# Side chains at the interface of a minibinder and a UPF0102 protein

The target was the UPF0102 protein J6V19_01925 from Rikenellaceae, and the sequence used may represent one domain of it. The site combined an exposed strand surface with neighbouring loops and helices, rich in aromatic side chains. No measurements enter this account: every structure and every effect on binding is a prediction.

Target: MFDVTSIDVGSRGEDIAMEWLREQGYYIVERNWRIGHYEIDIIAQHFDTLHFVEVKTRKLGGWQSPYDSIDSRKIAALRRGALAYRNIHHTPFEIQFDLIAIVIDDHGNYTLEYTERII

Starting binder: MTEEEEEERYLKEKLPEVFGIYFSAQKFFAKAIKKGKIDEEEAEEKIAQLEYAEEEVERLIEEGKYDPPFLKWLLKIVSGVLEEAKEVLRRLSR

This is the structural model for those sequences.
Amino acid sequence: MFDVTSIDVGSRGEDIAMEWLREQGYYIVERNWRIGHYEIDIIAQHFDTLHFVEVKTRKLGGWQSPYDSIDSRKIAALRRGALAYRNIHHTPFEIQFDLIAIVIDDHGNYTLEYTERII
Amino acid sequence: MTEEEEEERYLKEKLPEVFGIYFSAQKFFAKAIKKGKIDEEEAEEKIAQLEYAEEEVERLIEEGKYDPPFLKWLLKIVSGVLEEAKEVLRRLSR
Repeated sequence: MFDVTSIDVGSRGEDIAMEWLREQGYYIVERNWRIGHYEIDIIAQHFDTLHFVEVKTRKLGGWQSPYDSIDSRKIAALRRGALAYRNIHHTPFEIQFDLIAIVIDDHGNYTLEYTERII
Repeated sequence: MTEEEEEERYLKEKLPEVFGIYFSAQKFFAKAIKKGKIDEEEAEEKIAQLEYAEEEVERLIEEGKYDPPFLKWLLKIVSGVLEEAKEVLRRLSR
């Protein structure tokens, strides 16, 4: 029961993030893109930049903040994934790493904060 | 025309044309989504432009002269925005 709820919250967070990015003029190139053991939540294109976006979603009043640290291993994984993406597709775009932090309350209301250039 | 001149035309004319169409459509449809309303005639023009851009990228791929991984990726994003545009038009039409 709780596992299904946790999956629903995270998946809903990604849906919220994608729709918000679309409203800001971004095109969603990839969702949950995987290379080896690494996963990139969202790859979005805006102007001459590919944004590799990590989405963190939490319930309001939970023990963890969506701003809790992205540790050095996750940072390294994001960099490797972005380099792999560029090597596979030869994209000419600049690479940027961003965070979308979402907090959802018991009523389905949410707050969203977009932080650019977390690396 | 030399191979250098062809590559320069590709870089300075063909790619900018495709990206221009792509960005213009991207902005138009994002605005329509935000407003919840769409000018159908202008949407059809953007879709036609995207279809042209898609065809141009496909033709460049068939020529086999230019960076195939990049052109395949470019085709993916142009085709993706085209399909999204059609869906937005359908959803927001009167």

The 94-residue minibinder faced the site with helices 1 and 3 and the loop before helix 3. Each step made two replacements in the working design, meaning the best binder so far, and was judged against it.

## Helices 1 and 3 across the site

Step 1 combined Ala30Gly with Trp73Phe, and predicted binding was far weaker. Binder Trp73 had lain among target Leu50, Tyr85, His89, Thr91 and Phe93, hydrogen-bonding to Tyr85, while Ala30 grazed target Gly25. The variant had no reliable pose. Glycine can destabilize a helix and phenylalanine lacks the indole NH, but neither effect was isolated.

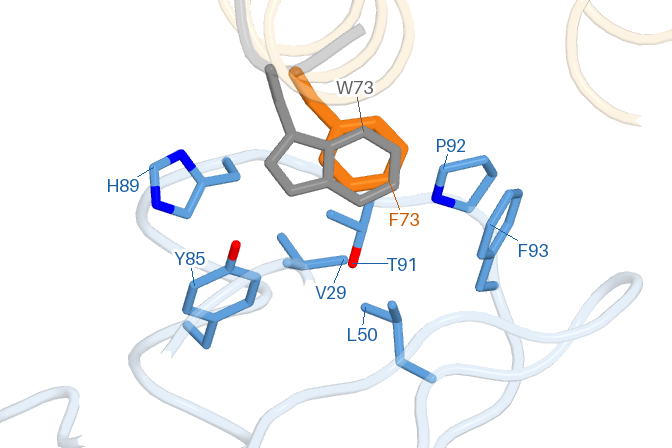
Trp73Phe overlaid on the earlier pose near target Leu50, Tyr85 and Phe93, with the old side chain gray, the new one orange and target residues blue. Only one of the repeated predictions is pictured each time, with dashes for its possible hydrogen bonds; a bond that most other predictions lack is treated as absent in the text.

In step 2, Gln26Asp and Phe70Lys had a negative predicted effect. Binder Gln26 had hydrogen-bonded to target Gln45, and Phe70 had touched target Pro92 and formed a backbone hydrogen bond with His89. The binder adopted a different pose, with Asp26 brushing target His89 and Lys70 against target Phe47. The two new charges may have suited the original site poorly.

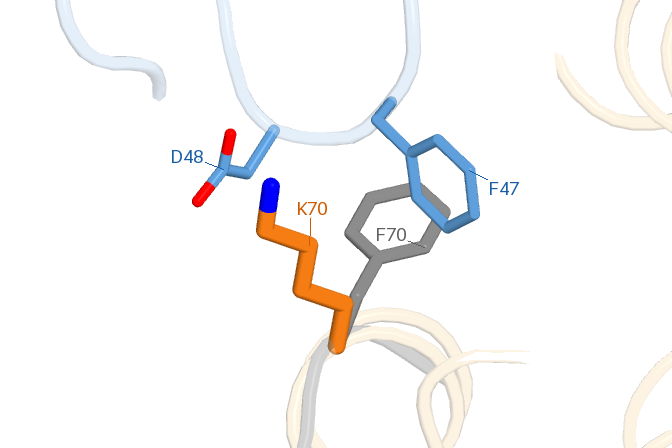
Phe70Lys beside target Phe47 and Asp48, with the old binder overlaid on the new pose.

Step 3, Trp73Leu with Ile77Trp, was expected to hurt greatly. No dependable complex emerged. The pair removed the binder's ring at 73 and put a much larger group where Ile77 had met target Tyr27 and Val29, possibly leaving a gap beside a crowded spot.

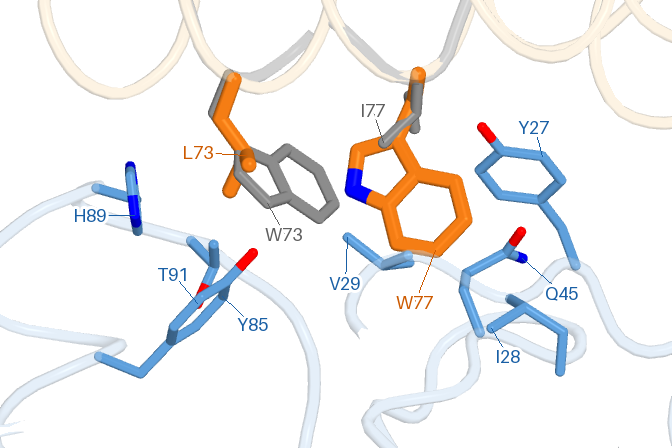
Trp73Leu and Ile77Trp overlaid on the earlier pose near target Tyr27, Val29 and Tyr85.

## Along helix 3 and the target's histidines

Step 4 introduced Pro69Phe and Glu84Gln, which were predicted to be beneficial. Binder Pro69 had touched target His89 and His90, whereas Phe69 touched only His90. At binder position 84, a salt bridge with target Arg22 gave way to a hydrogen bond from glutamine's neutral amide to the backbone of target Tyr26. Binder Tyr22 also moved from target Gln45 toward Phe47 and Phe93. The credit could not be divided, and both replacements entered the working design.

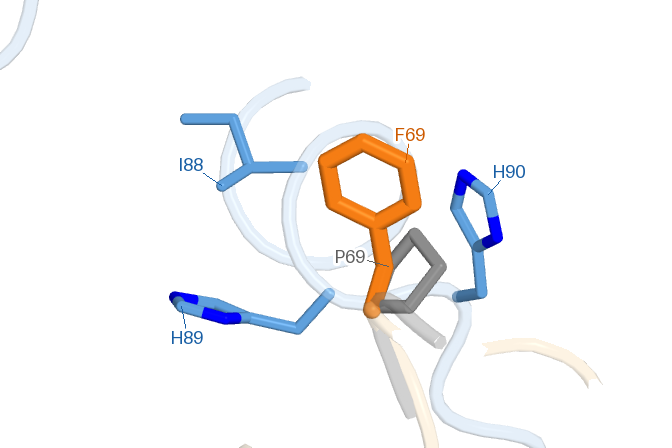
Pro69Phe beside target Ile88, His89 and His90.

With Asp67Val and Gln84Ala in step 5, predicted binding became much weaker. Binder Asp67 had hydrogen-bonded to target His90, and Gln84 to the target backbone. Neither new side chain could form such bonds, which may explain why the binder's placement became uncertain.

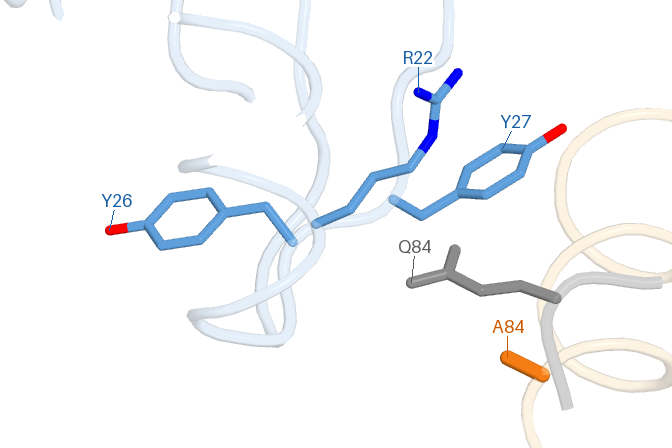
Gln84Ala near target Arg22, Tyr26 and Tyr27.

Step 6 paired Phe69Val with Trp73Phe and was superior by the score. The compact Val69 reached target His89 as well as His90. Binder Phe73 kept tryptophan's packing partners without the hydrogen bond to target Tyr85, so that bond appeared dispensable. Elsewhere, binder Ile77 gained contact with target Phe93 and Ala30 with target Phe47, while Gln26 lost hydrogen bonds. Both replacements were kept. Trp73Phe had fared very differently in step 1, a reminder that an outcome belongs to the whole combination.

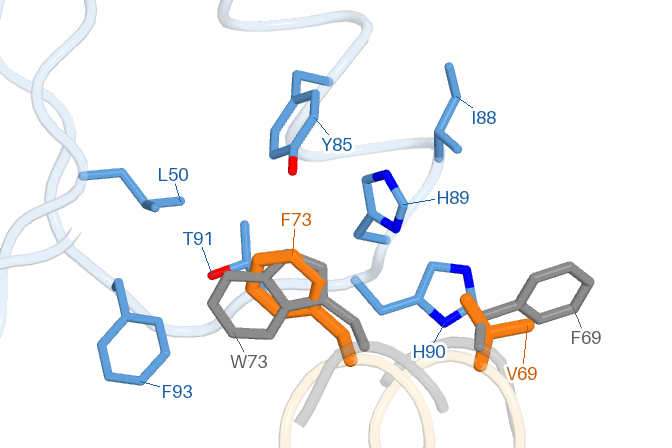
Trp73Phe and Phe69Val among target Leu50, Tyr85, His89, His90 and Phe93.

Phe23Ile and Val69Ser, in step 7, were predicted to be deleterious. Binder Ile23 retained target Phe47 but lost Asp48, and Ser69 only skimmed the target histidines that valine had rested against. Smaller side chains probably covered these surfaces less well.

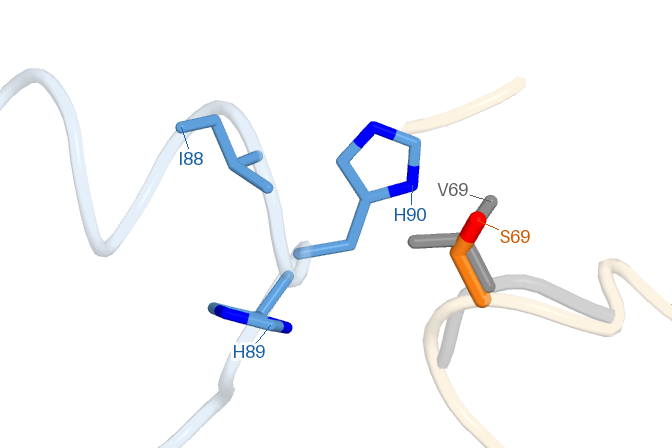
Val69Ser near target Ile88, His89 and His90.

## The binder's rings at 23 and 73

Step 8 tried Phe23Tyr with Phe73Leu, and the predicted effect was strongly negative. The pose shifted, and neither new residue held a consistent contact. Binder Phe23 had lain against target Phe47 and Asp48, and Phe73 in the pocket by target Tyr85. An added hydroxyl or the loss of a flat ring could have unseated the binder.

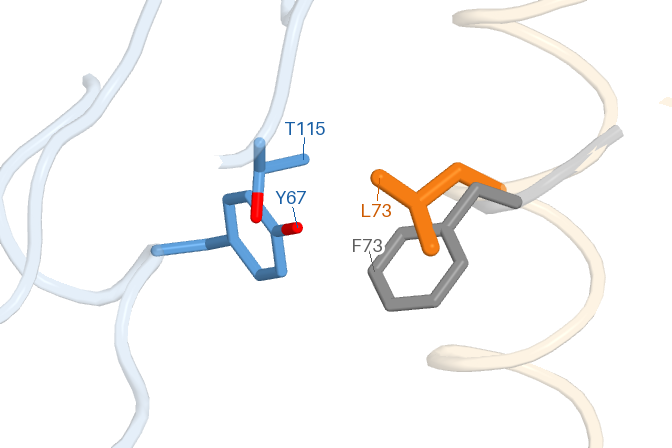
Phe73Leu with target Tyr67 and Thr115, the old binder overlaid on the new pose.

Step 9, Phe23Lys with Val69Thr, was far inferior by the score and yielded no trustworthy pose. It put a charge where the binder had met target Phe47 and a hydroxyl where it had met the histidines, plausibly weakening both nonpolar contacts.

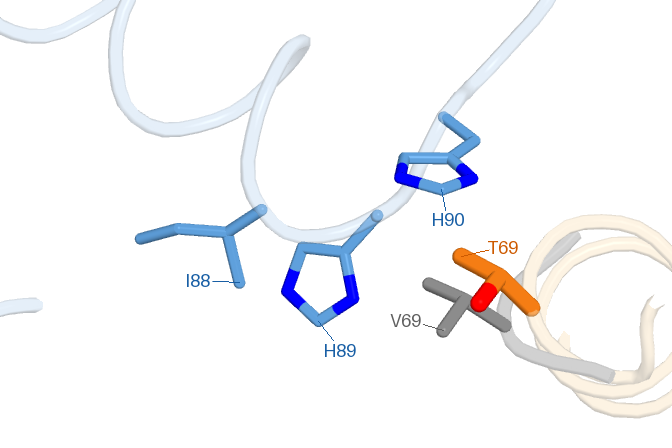
Val69Thr overlaid on the earlier pose near target His89 and His90.

In step 10, Ile33Phe and Phe73Met were expected to hurt substantially. Binder Ile33 had touched target Gln24, but the variant could not be placed with confidence. Flexible methionine may have filled the pocket less well than a ring, or the added bulk at 33 may have interfered.

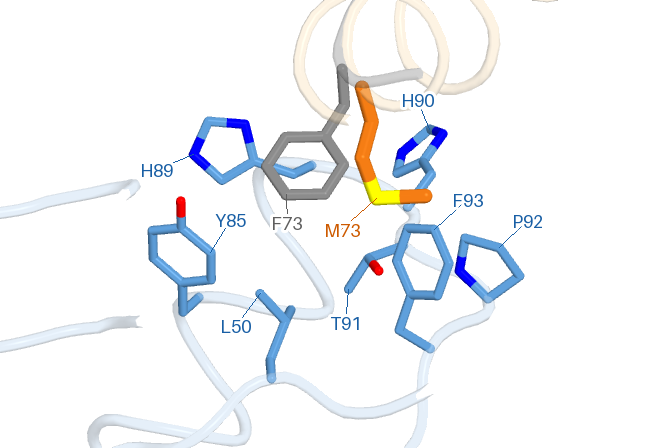
Phe73Met overlaid on the earlier pose among target Leu50, Tyr85, His89 and Phe93.

Step 11 combined Phe73Leu with Glu87Asp, and predicted binding was again much weaker, with no settled pose. Binder Glu87 had made no lasting target contact, so suspicion fell mainly on the lost ring, although aspartate is also a poorer helix former.

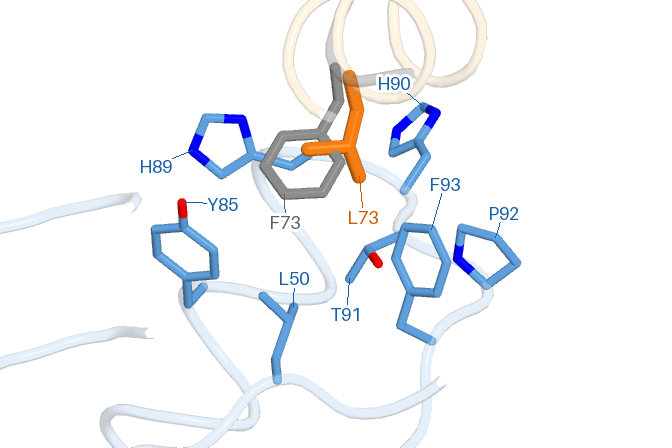
Phe73Leu overlaid on the earlier pose among target Leu50, Tyr85, Thr91 and Phe93.

## Around the rim

Lys76Pro and Arg91Tyr, in step 12, were predicted to be highly deleterious. Binder Lys76 had touched target Val29 and formed a salt bridge with Glu30, while Arg91 barely reached target Glu23. No clear pose remained. Proline removed the charge and probably distorted helix 3.

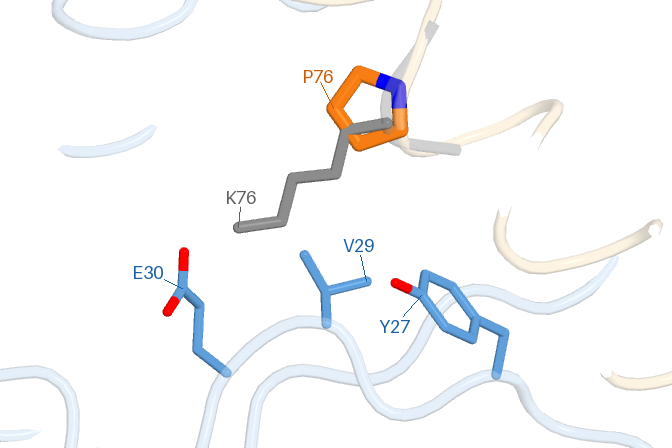
Lys76Pro overlaid on the earlier pose near target Tyr27, Val29 and Glu30.

Step 13 brought Gln26Asn and Ala30Asp, with a large negative predicted effect. Both original binder residues had leaned on target Phe47, and the variant had no convincing pose. A shorter amide and a carboxylate were probably poor partners for that ring.

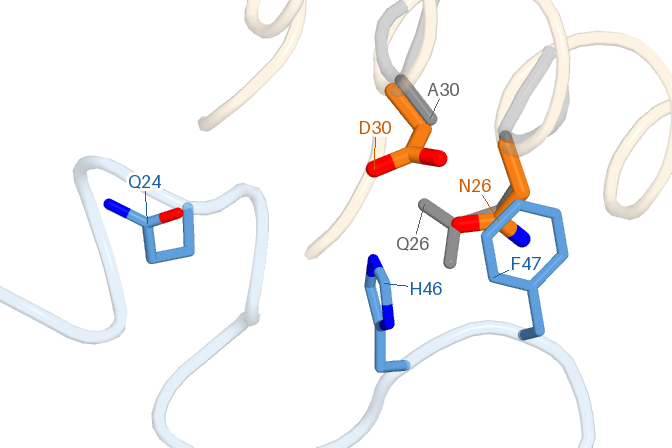
Gln26Asn and Ala30Asp overlaid on the earlier pose near target Gln24, His46 and Phe47.

In step 14, Val69Met with Phe70Trp proved greatly inferior by the score. Binder Met69 kept target His90 but lost His89, while Trp70 added His90 to the existing contact with target Pro92. Binder Gln84 lost a hydrogen bond to the backbone of target Arg22. These modest changes did not explain so large a decline.

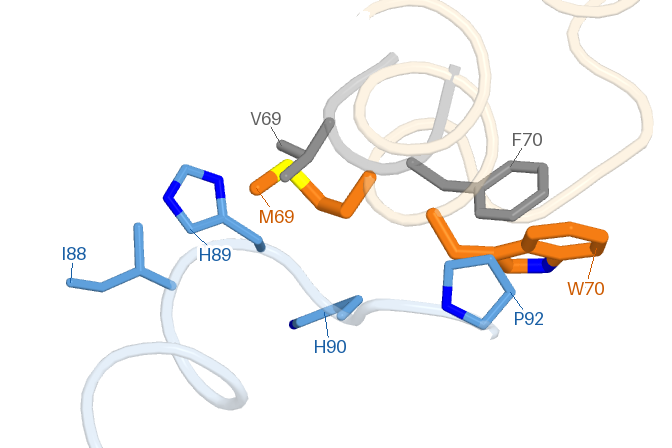
Phe70Trp and Val69Met beside target His89, His90 and Pro92.

Step 15, Asp67Phe with Glu87Lys, was expected to hurt severely and left the pose unresolved. Since binder Glu87 had no regular partner, losing the hydrogen bond from Asp67 to target His90 was the likelier cause, though the charge reversal could have contributed.

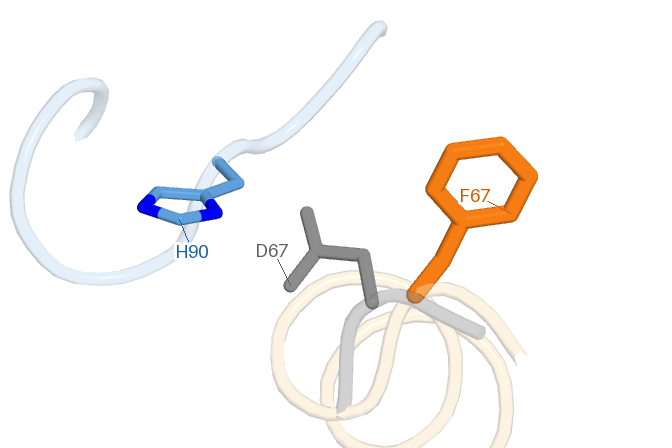
Asp67Phe overlaid on the earlier pose beside target His90.

## Around target Phe47 and Phe93

Step 16 introduced Phe19Leu and Tyr22Met, and predicted binding was stronger. Binder Phe19 had touched target Phe93, whereas Leu19 touched both Phe47 and Phe93. Met22 only grazed target Gln45, giving up tyrosine's hydrogen bonds to that residue and to the Phe47 backbone. Binder Gln26 now hydrogen-bonded to target Gln45 and the backbone of Gly25, and Phe23 met target His46. The smaller side chains may have let helix 1 settle differently. Both joined the working design.

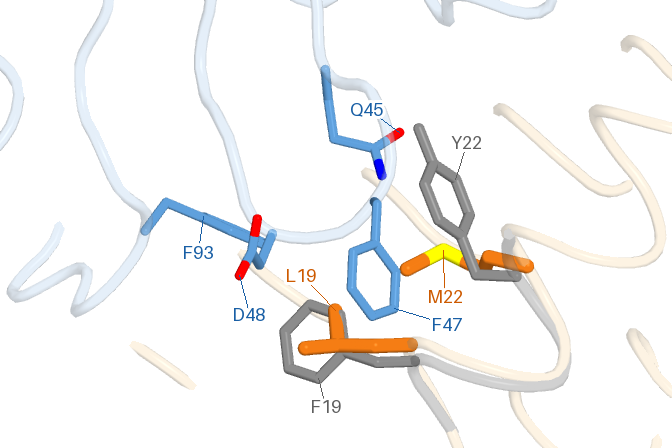
Phe19Leu and Tyr22Met near target Gln45, Phe47 and Phe93, with the old binder overlaid on the new pose.

In step 17, Leu19Ala with Gly80Leu made predicted binding far weaker, and no credible pose was found. Alanine was probably too short to span target Phe47 and Phe93. Binder Gly80 had lightly touched target Tyr27, where leucine may have lacked room.

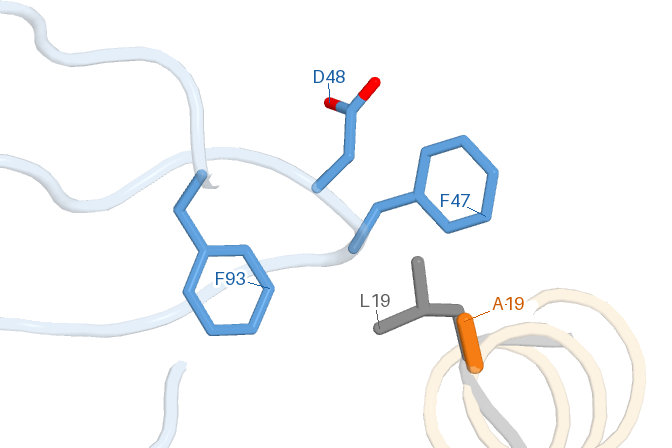
Leu19Ala overlaid on the earlier pose near target Phe47, Asp48 and Phe93.

Step 18, Phe23Met with Phe70Leu, was predicted to be about neutral. Binder Met23 kept target Phe47 but lost His46, and Leu70 kept target His90 and Pro92 but lost Thr91 and Phe93. New contacts, including binder Leu15 with target Pro92 and Met22 with target Phe93, may have compensated. The working design stayed unchanged.

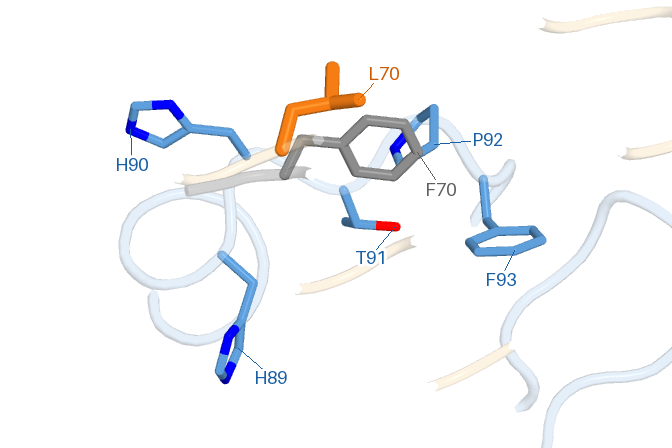
Phe70Leu beside target His90, Thr91, Pro92 and Phe93.

## The interface as a whole

The best design came from step 16 and carried Phe19Leu, Tyr22Met, Pro69Val, Trp73Phe and Glu84Gln. Its interface was modelled with confidence, and its predicted binding was far stronger than that of the start.

Final binder: MTEEEEEERYLKEKLPEVLGIMFSAQKFFAKAIKKGKIDEEEAEEKIAQLEYAEEEVERLIEEGKYDPVFLKFLLKIVSGVLEQAKEVLRRLSR

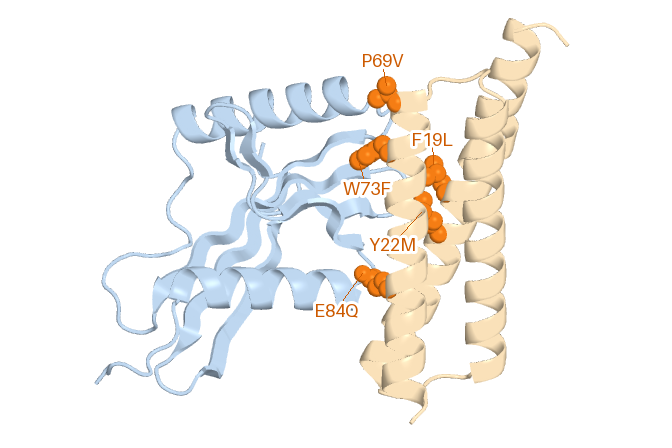
The final complex, with the target pale blue, the binder pale orange and side chains that differ from the start as orange spheres.

The predictions favored a nonpolar centre, with the caveat that all replacements came in pairs. Binder position 73 suited an aromatic ring among target Leu50, Tyr85, His89, Thr91 and Phe93, flanked by Ile77 against target Val29 and Phe93. Compact valine suited binder position 69 beside the target's histidines, and leucine suited position 19 against target Phe47 and Phe93. Binder positions 23 and 70 favored sizeable hydrophobic groups, either phenylalanines or methionine and leucine together.

At the rim, the predictions favored keeping binder Asp67 for target His90, Lys76 for target Glu30, Gln26 for target Gln45, and Gln84 for the target backbone. They argued against leucine or methionine at binder position 73, polar groups at 23 and 69, new charges at 26, 30 and 70, extra bulk at 77 and 80, and proline in the middle of helix 3.